# Substitutions in a minibinder against a chlamydial PTS system IIA protein

The target is a PTS system IIA protein from Chlamydiia, or possibly one domain of it.

Target sequence: MKMPLSHYMDPRLVVFLNADSRDETLQRLVHVIYQADKLKNEELFYKAIIEREKIVSTGIGMGAAIPHAKLPSYDQFFIAVGILQKPVEWNALDGAPVRLIFMIGGPDDKQTEYLQLLSNLTHAIKDEERRKNFSL

Starting minibinder: GVVERMARALGNDDAVVSILENSDAEEHRQIIAFLRKRKREEKDPEEKEHVTMALLMTYFLVTDSSEDPELILLARKGINEILRER

A model of the two together, with the target as the first chain:
């Protein structure tokens, strides 16, 4: 069943950030998720996010990144939104620094839902109205 | 072949993902080429959306799981191309 993006969102997981680097941004956003009781193990989740980012940057262009990790101990997907006060270098394909981060976490055994979520989010980032709505 | 199976799977996300997970890098290249061509040619907005979703799922699966650096770059460029469309 296809779920709207709002299904995965939580007001506690939308934050404004001031950070000097990609890794600091990721660490702070992971900490926000941990403080909202969405993570079983903060360090393990942060490591998974960083290791995925090392494979290939999740800076998808247009000032946005979608860092993500799947782990076996989770039952549901969630999205955390980080809004940077100043753009941060992310090695995005289009060379643009990132200001808007959509961090996704969840189970490692729901591949179709996962890929559907990522694909829907990419469409939302392209759509100016949907992108504006996610920023709020 | 894999292209014919993908053509029949469009609109069924579970079928699309199953094909992608059981495909190798060369098959992913063939799927990407087919889906890009189909996206350009499709006139029905609903069918074009099915094709676009399958293409994005392919790109994200490749960036998450492929060991082929050239294929990963192709997928990254593909995602960016979709973002830049008017």
């Amino acid at each position: 069943m296809k779920m709207p993006l709002s299904h995965y969102m939580d007001p506690r997981l939308v934050v404004f950030l001031n950070a000097d680097s990609r890794d600091e941004t990721l660490q702070r956003l992971v900490h926000v998720i941990y403080q909202a009781d969405k993570l079983k193990n903060e360090e393990l989740f942060y490591k998974a996010i960083i290791e995925r980012e090392k494979i290939v940057s999740t800076g998808i262009g247009m000032g946005a990144a979608i860092p993500h990790a799947k782990l076996p101990s989770y039952d549901q997907f969630f999205i955390a939104v980080g809004i940077l006060q100043k753009p941060v270098e992310w090695n995005a394909l289009d060379g643009a620094p990132v200001r808007l981060i959509f961090m996704i976490g969840g189970p490692d055994d729901k591949q179709t839902e996962y890929l559907q979520l990522l694909s829907n989010l990419t469409h939302a980032i392209k759509d100016e109205e949907r992108r504006k709505n996610f920023s709020l | 072949g894999v292209v014919e199976r993908m053509a029949r799977a469009l609109g069924n996300d579970d079928a699309v993902v199953s094909i992608l997970e059981n495909s190798d890098a060369e098959e992913h290249r063939q799927i990407i080429a087919f889906l890009r061509k189909r996206k350009r040619e499709e006139k029905d907005p609903e069918e074009k959306e099915h094709v676009t979703m399958a293409l994005l799922m392919t790109y994200f699966l490749v960036t998450d799981s492929s060991e082929d650096p050239e294929l990963i770059l192709l997928a990254r460029k593909g995602i960016n191309e979709i973002l830049r469309e008017r």

All structures and effects described here come from computational prediction, and real binding may differ.

## 1. D13L and V17A

Together, D13L and V17A sharply reduce predicted engagement relative to the template, the best design so far. In binder helix 2, Leu13 rests against target Gln116 but cannot hydrogen-bond to it as aspartate does. Ala17 keeps valine's contact with target Thr112 but falls short of Leu115, and binder Asp14 loses its hydrogen bond to Thr112. Either substitution could be responsible.

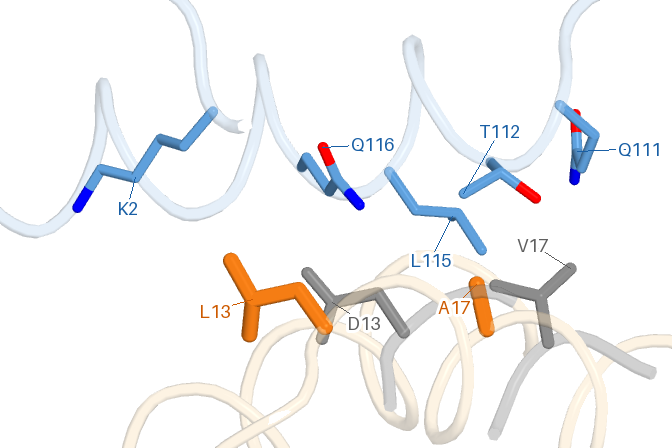
D13L and V17A near target Thr112, Leu115 and Gln116, with old side chains gray, new ones orange and target residues blue. Only one of the repeated predictions is pictured each time, with dashes for its possible hydrogen bonds; the description keeps to bonds found in a majority of the models.

## 2. F60V

The F60V variant's engagement with the target likely fades considerably. Phe60, in binder helix 4, lies against target Ile66, Leu118, Ser119 and Thr122. With valine, no reliable bound arrangement emerges, perhaps because so short a side chain cannot span this partly hydrophobic surface.

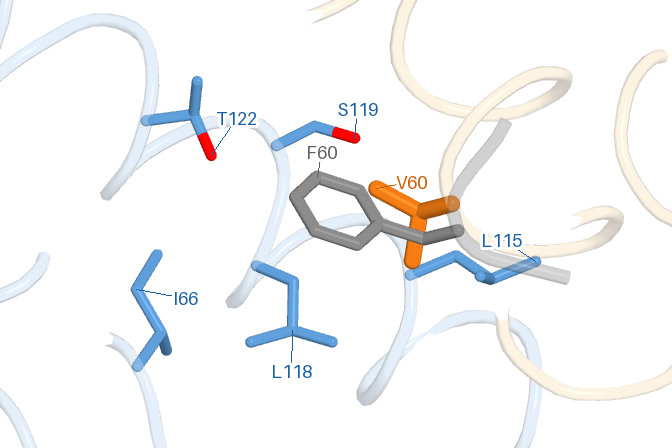
F60V beside target Ile66, Leu118, Ser119 and Thr122.

## 3. F60M

Modelled engagement by the F60M variant wanes steeply. Methionine is longer than valine and still hydrophobic, yet the binder's placement is again uncertain. A flexible chain seems a poor replacement for a broad, rigid ring.

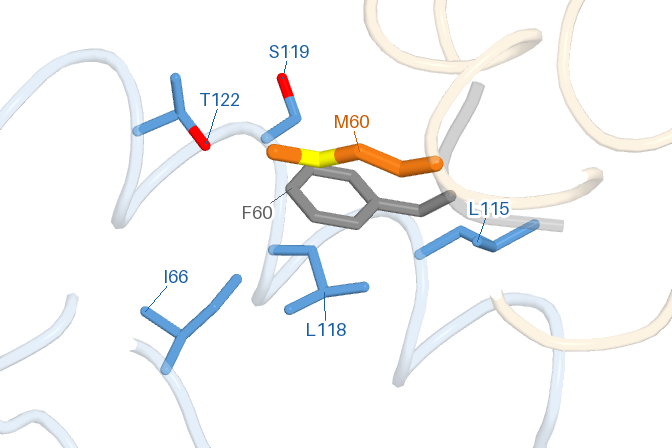
F60M with target Ile66, Leu115, Leu118, Ser119 and Thr122.

## 4. V17A

The V17A variant is predicted to bind much less tightly than the template. Alanine lacks the methyl groups that binder Val17 sets against target Thr112 and Leu115, and the complex cannot be modelled with confidence. This substitution alone could therefore account for variant 1's decline, although the contacts do not explain why that variant keeps a defined position.

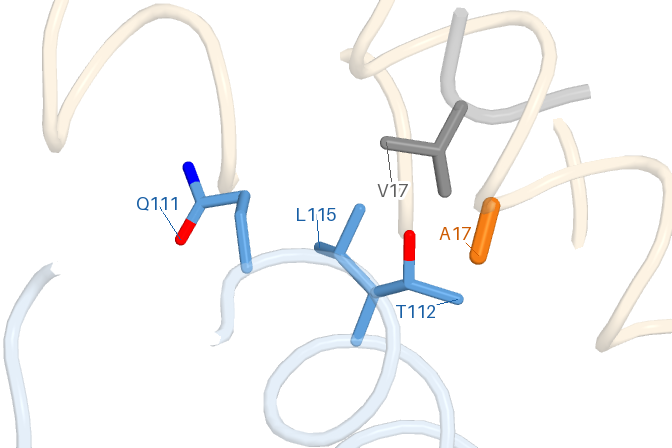
V17A facing target Gln111, Thr112 and Leu115.

## 5. L56A and F60L

With L56A and F60L, expected affinity drops substantially. In binder helix 4, Leu56 covers target Ser119 and Thr122, whereas alanine only grazes Ser119. Binder Leu60 retains target Leu118 and Ser119 but gives up Ile66 and Thr122. Binder Met57 also parts from target Gln116, and binder Glu85 loses its salt bridge to target Lys126. Shrinking side chains on adjacent helical turns probably leaves this surface poorly covered.

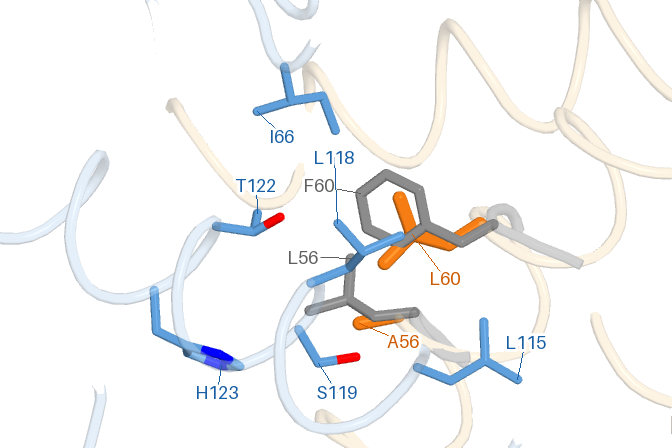
L56A and F60L opposite target Ile66, Leu118, Ser119 and Thr122.

## 6. M57V

M57V greatly weakens computed engagement relative to the template. Met57 extends from binder helix 4 to target Leu115 and Gln116, and with valine the binder has no dependable placement. Valine's shorter reach may be the cause, or its branching near the backbone, which suits helices less well.

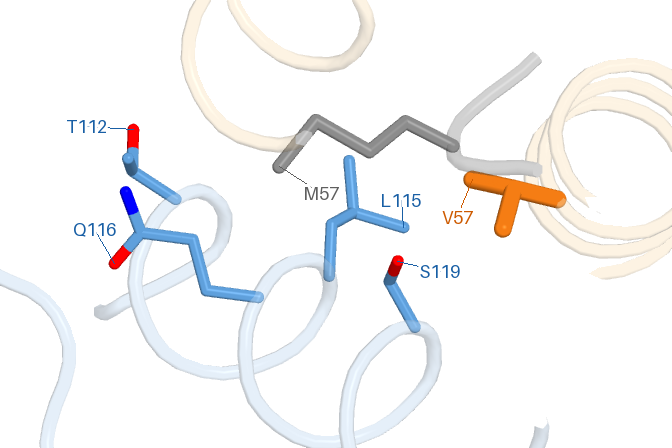
M57V near target Leu115 and Gln116.

## 7. E21S and I82F

Engagement by the variant carrying E21S and I82F likely falls a long way. In the template, binder Glu21 leans on target Gln111, and binder Ile82, in helix 5, forms a backbone hydrogen bond with target Lys126. The variant yields no trustworthy complex. Serine may be too short or phenylalanine too bulky, but their effects cannot be separated.

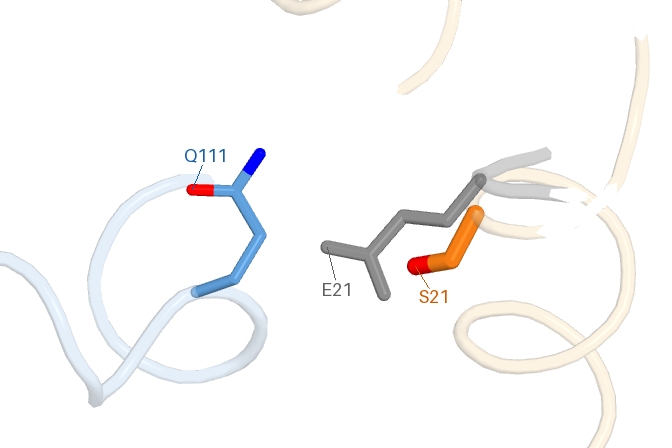
E21S near target Gln111, with the variant laid onto the template's pose.

## 8. I79L and L83Q

Predicted engagement by the I79L and L83Q variant declines markedly. In binder helix 5, Leu83 normally nestles between the target's Ile60–Met62 loop and its helical residues Thr122, Ile125 and Lys126. Glutamine instead hydrogen-bonds to the backbone of target Ser57 and Gly59, while binder residue 79 moves from target Ile60 to Val56.

The whole binder shifts: its Asp13 trades target Gln116 for Ser119 and His123, and its Asp14 releases target Thr112. The new hydrogen bonds apparently do not repay the lost hydrophobic fit, though both substitutions may contribute.

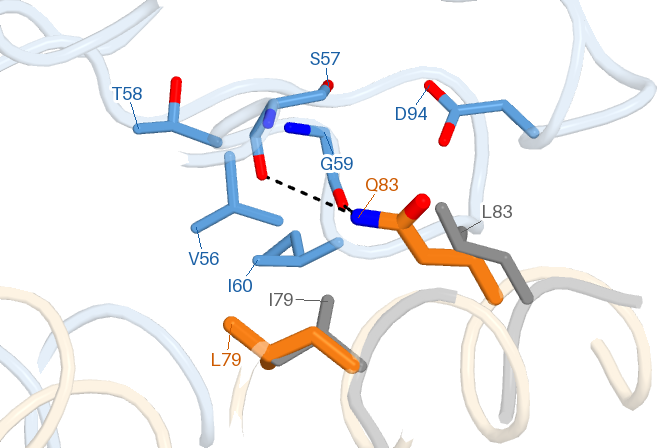
I79L and L83Q near target Val56, Ser57, Gly59, Ile60 and Asp94, with the old binder laid onto the new pose.

## 9. L83N

The L83N variant is expected to bind far less tightly than the template. Asparagine is roughly leucine's size but polar, and the binder's position becomes uncertain. With Ile79 intact this time, the result suggests that the groove lined by target Ile60, Met62 and Ile125 needs a hydrophobic occupant.

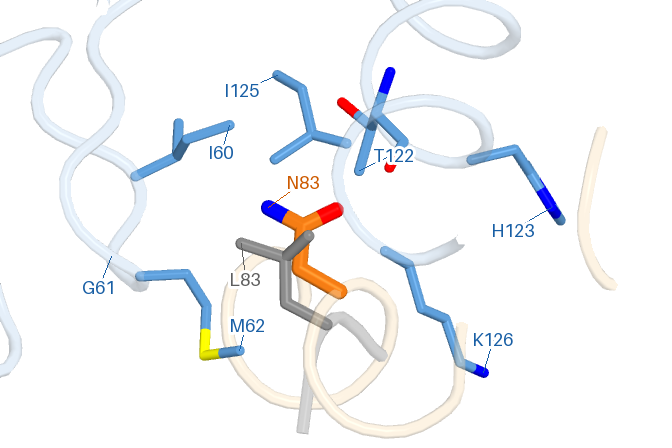
L83N among target Ile60, Met62, Ile125 and Lys126, with the variant laid onto the template's pose.

## 10. F60L

As a result of F60L, predicted affinity decreases greatly. As in variant 5, leucine touches target Leu118 and Ser119 but misses Ile66 and Thr122. Binder Leu56 is still present, so losing the ring suffices for a large penalty, probably because leucine covers less surface.

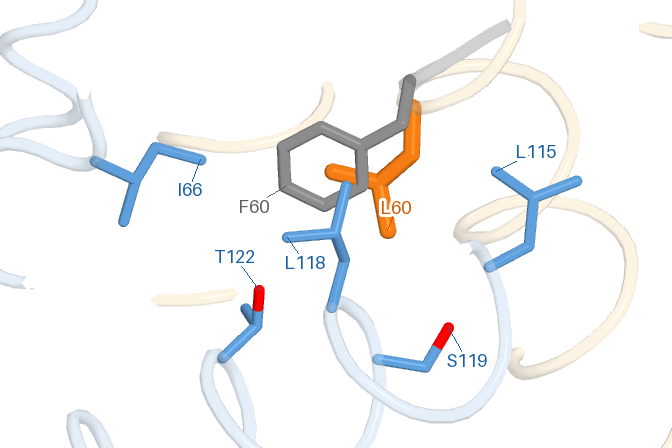
F60L alongside target Ile66, Leu118, Ser119 and Thr122.

## 11. D13T and I79K

D13T with I79K leaves modelled engagement comparable to the template's, and neither is carried forward. Binder Thr13 gives up the hydrogen bond to target Gln116, only brushing it and Thr112. Binder Lys79 trades contact with target Ile60 for a position near the like-charged target Arg52. Both changes look unfavorable, and a new contact between binder Met53 and target Asn120 does not clearly explain the tolerance. Neither original side chain seems indispensable.

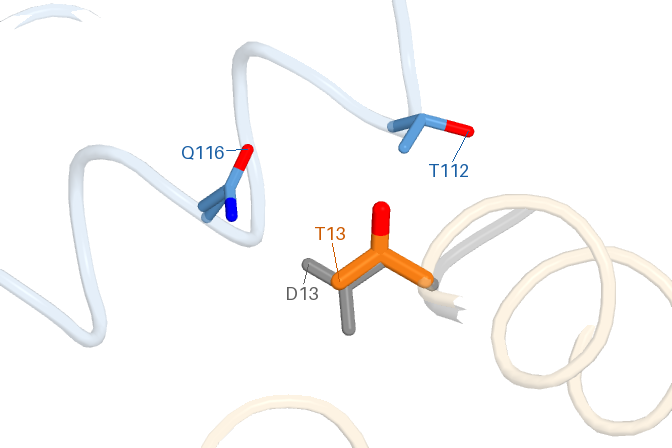
D13T next to target Thr112 and Gln116.

## 12. D64L

The D64L variant's engagement likely weakens a great deal. Asp64, in binder helix 4, forms a salt bridge with target Arg52 and a hydrogen bond with target His68. Leucine lies against both, and against target Tyr114, but can make neither bond. Binder Met57 also loses target Gln116. Nonpolar contact seems unable to replace a carboxylate at this polar site.

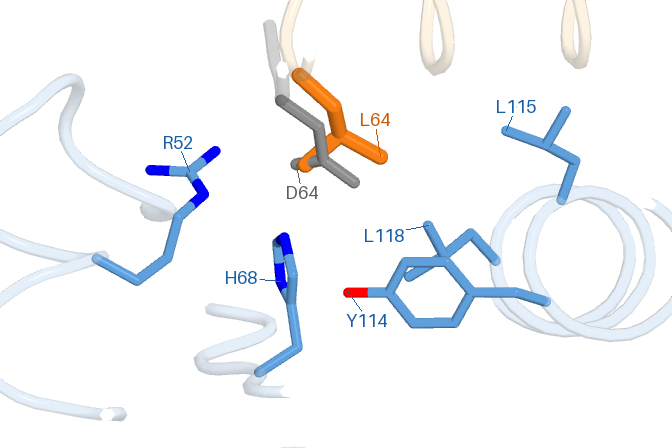
D64L facing target Arg52, His68 and Tyr114.

## 13. F60N and E85D

Computed engagement by the F60N and E85D variant wanes severely. Asparagine puts a small polar group where the binder's ring meets target Ile66 and Leu118, while aspartate shortens the binder loop residue that pairs with target Lys126. No convincing complex results. Earlier replacements of Phe60 make F60N a plausible cause, but E85D is not tested alone.

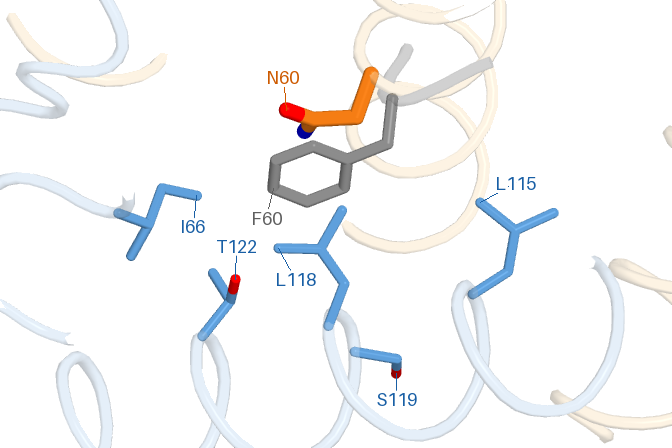
F60N near target Ile66, Leu118, Ser119 and Thr122.

## 14. E49W and E85Y

The variant with E49W and E85Y is predicted to bind much more weakly than the template. Glu49, in binder helix 4, has no consistent target partner, while tyrosine at binder position 85 removes the charge that pairs with target Lys126. The binding arrangement is unresolved, and either the lost salt bridge or the added aromatic bulk could be responsible.

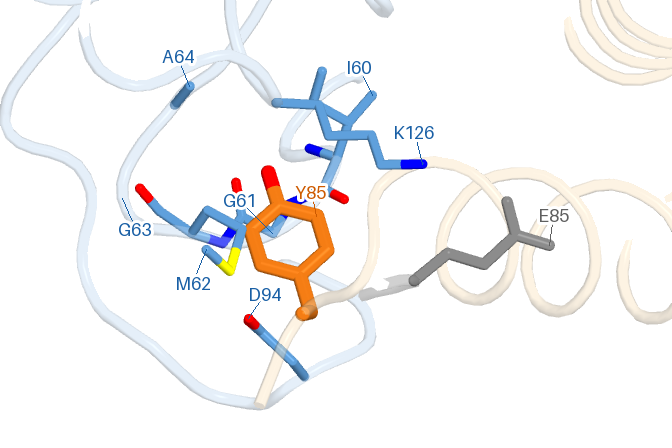
E85Y near target Met62, Asp94 and Lys126, with the variant laid onto the template's pose.

## 15. E26D and E67K

With E26D and E67K, expected affinity increases, and this variant becomes the template. Neither position, 26 in binder helix 3 or 67 in a binder loop, consistently touches the target before or after. Elsewhere, binder Asp14 gains packing against target Thr112 and binder Met57 loses target Gln116. These contacts do not explain the gain. An indirect effect of charge or conformation is possible, and neither substitution can be credited alone.

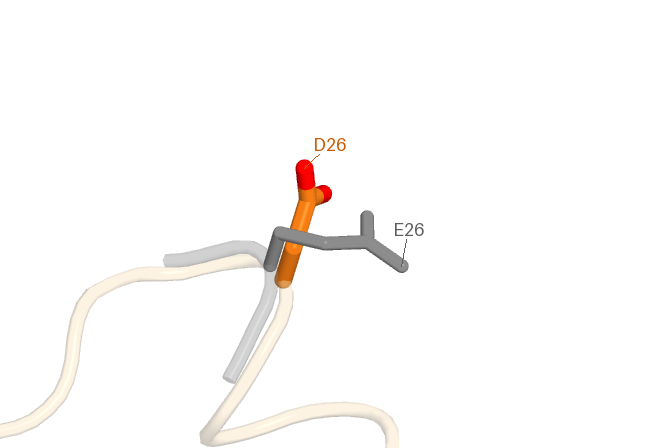
E26D, with no target residue close enough to be drawn.

## 16. T52E

T52E improves predicted engagement relative to the new template and is kept. Thr52, in binder helix 4, only skims target His123, whereas the longer glutamate settles against it. The added reach probably explains the benefit, since no salt bridge appears in the model.

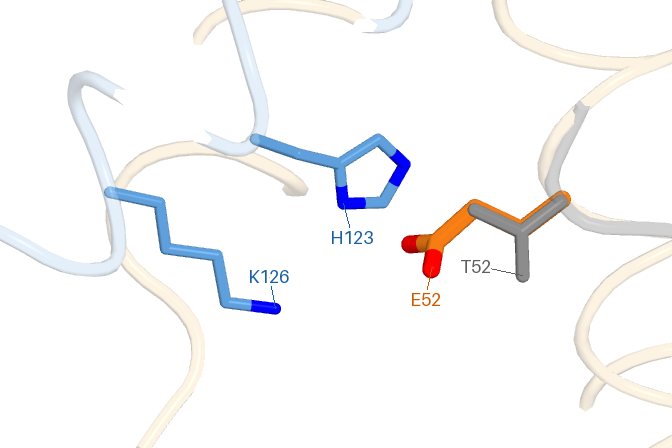
T52E beside target His123 and Lys126.

## The resulting design

The best design carries E26D, T52E and E67K. Its interface is modelled confidently, and it is predicted to bind far better than the starting minibinder.

Final sequence: GVVERMARALGNDDAVVSILENSDADEHRQIIAFLRKRKREEKDPEEKEHVEMALLMTYFLVTDSSKDPELILLARKGINEILRER

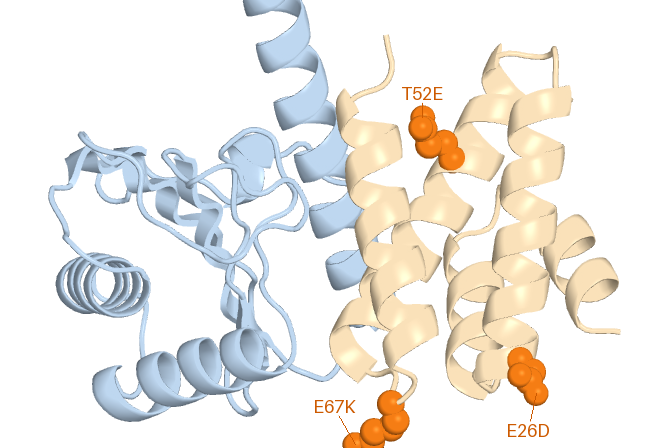
The final complex, with the target pale blue, the binder pale orange and side chains that differ from the start as orange spheres.

## What this target wants from a binder

The predictions favor well-fitted hydrophobic side chains along the target helix running from Gln111 to Lys126 and its neighboring loops. Binder position 60 prefers phenylalanine, against target Ile66 and Leu118. Position 83 prefers leucine, among target Ile60, Met62 and Ile125. Binder Val17 and Met57 both supply the reach needed to meet target Leu115.

Around this core, the models favor aspartate at binder position 64, paired with target Arg52 and His68, and glutamate at binder position 52, reaching target His123. Binder Leu56 and the salt bridge from binder Glu85 to target Lys126 seem worth keeping, although neither is altered in isolation. Binder Asp26 and Lys67 help as a pair for unclear reasons, while positions 13 and 79 appear to allow some variation.

The predictions argue against shortening binder residues 17 or 57, removing the ring at 60, making 83 polar, or exchanging the charge at 64 for a hydrophobic side chain.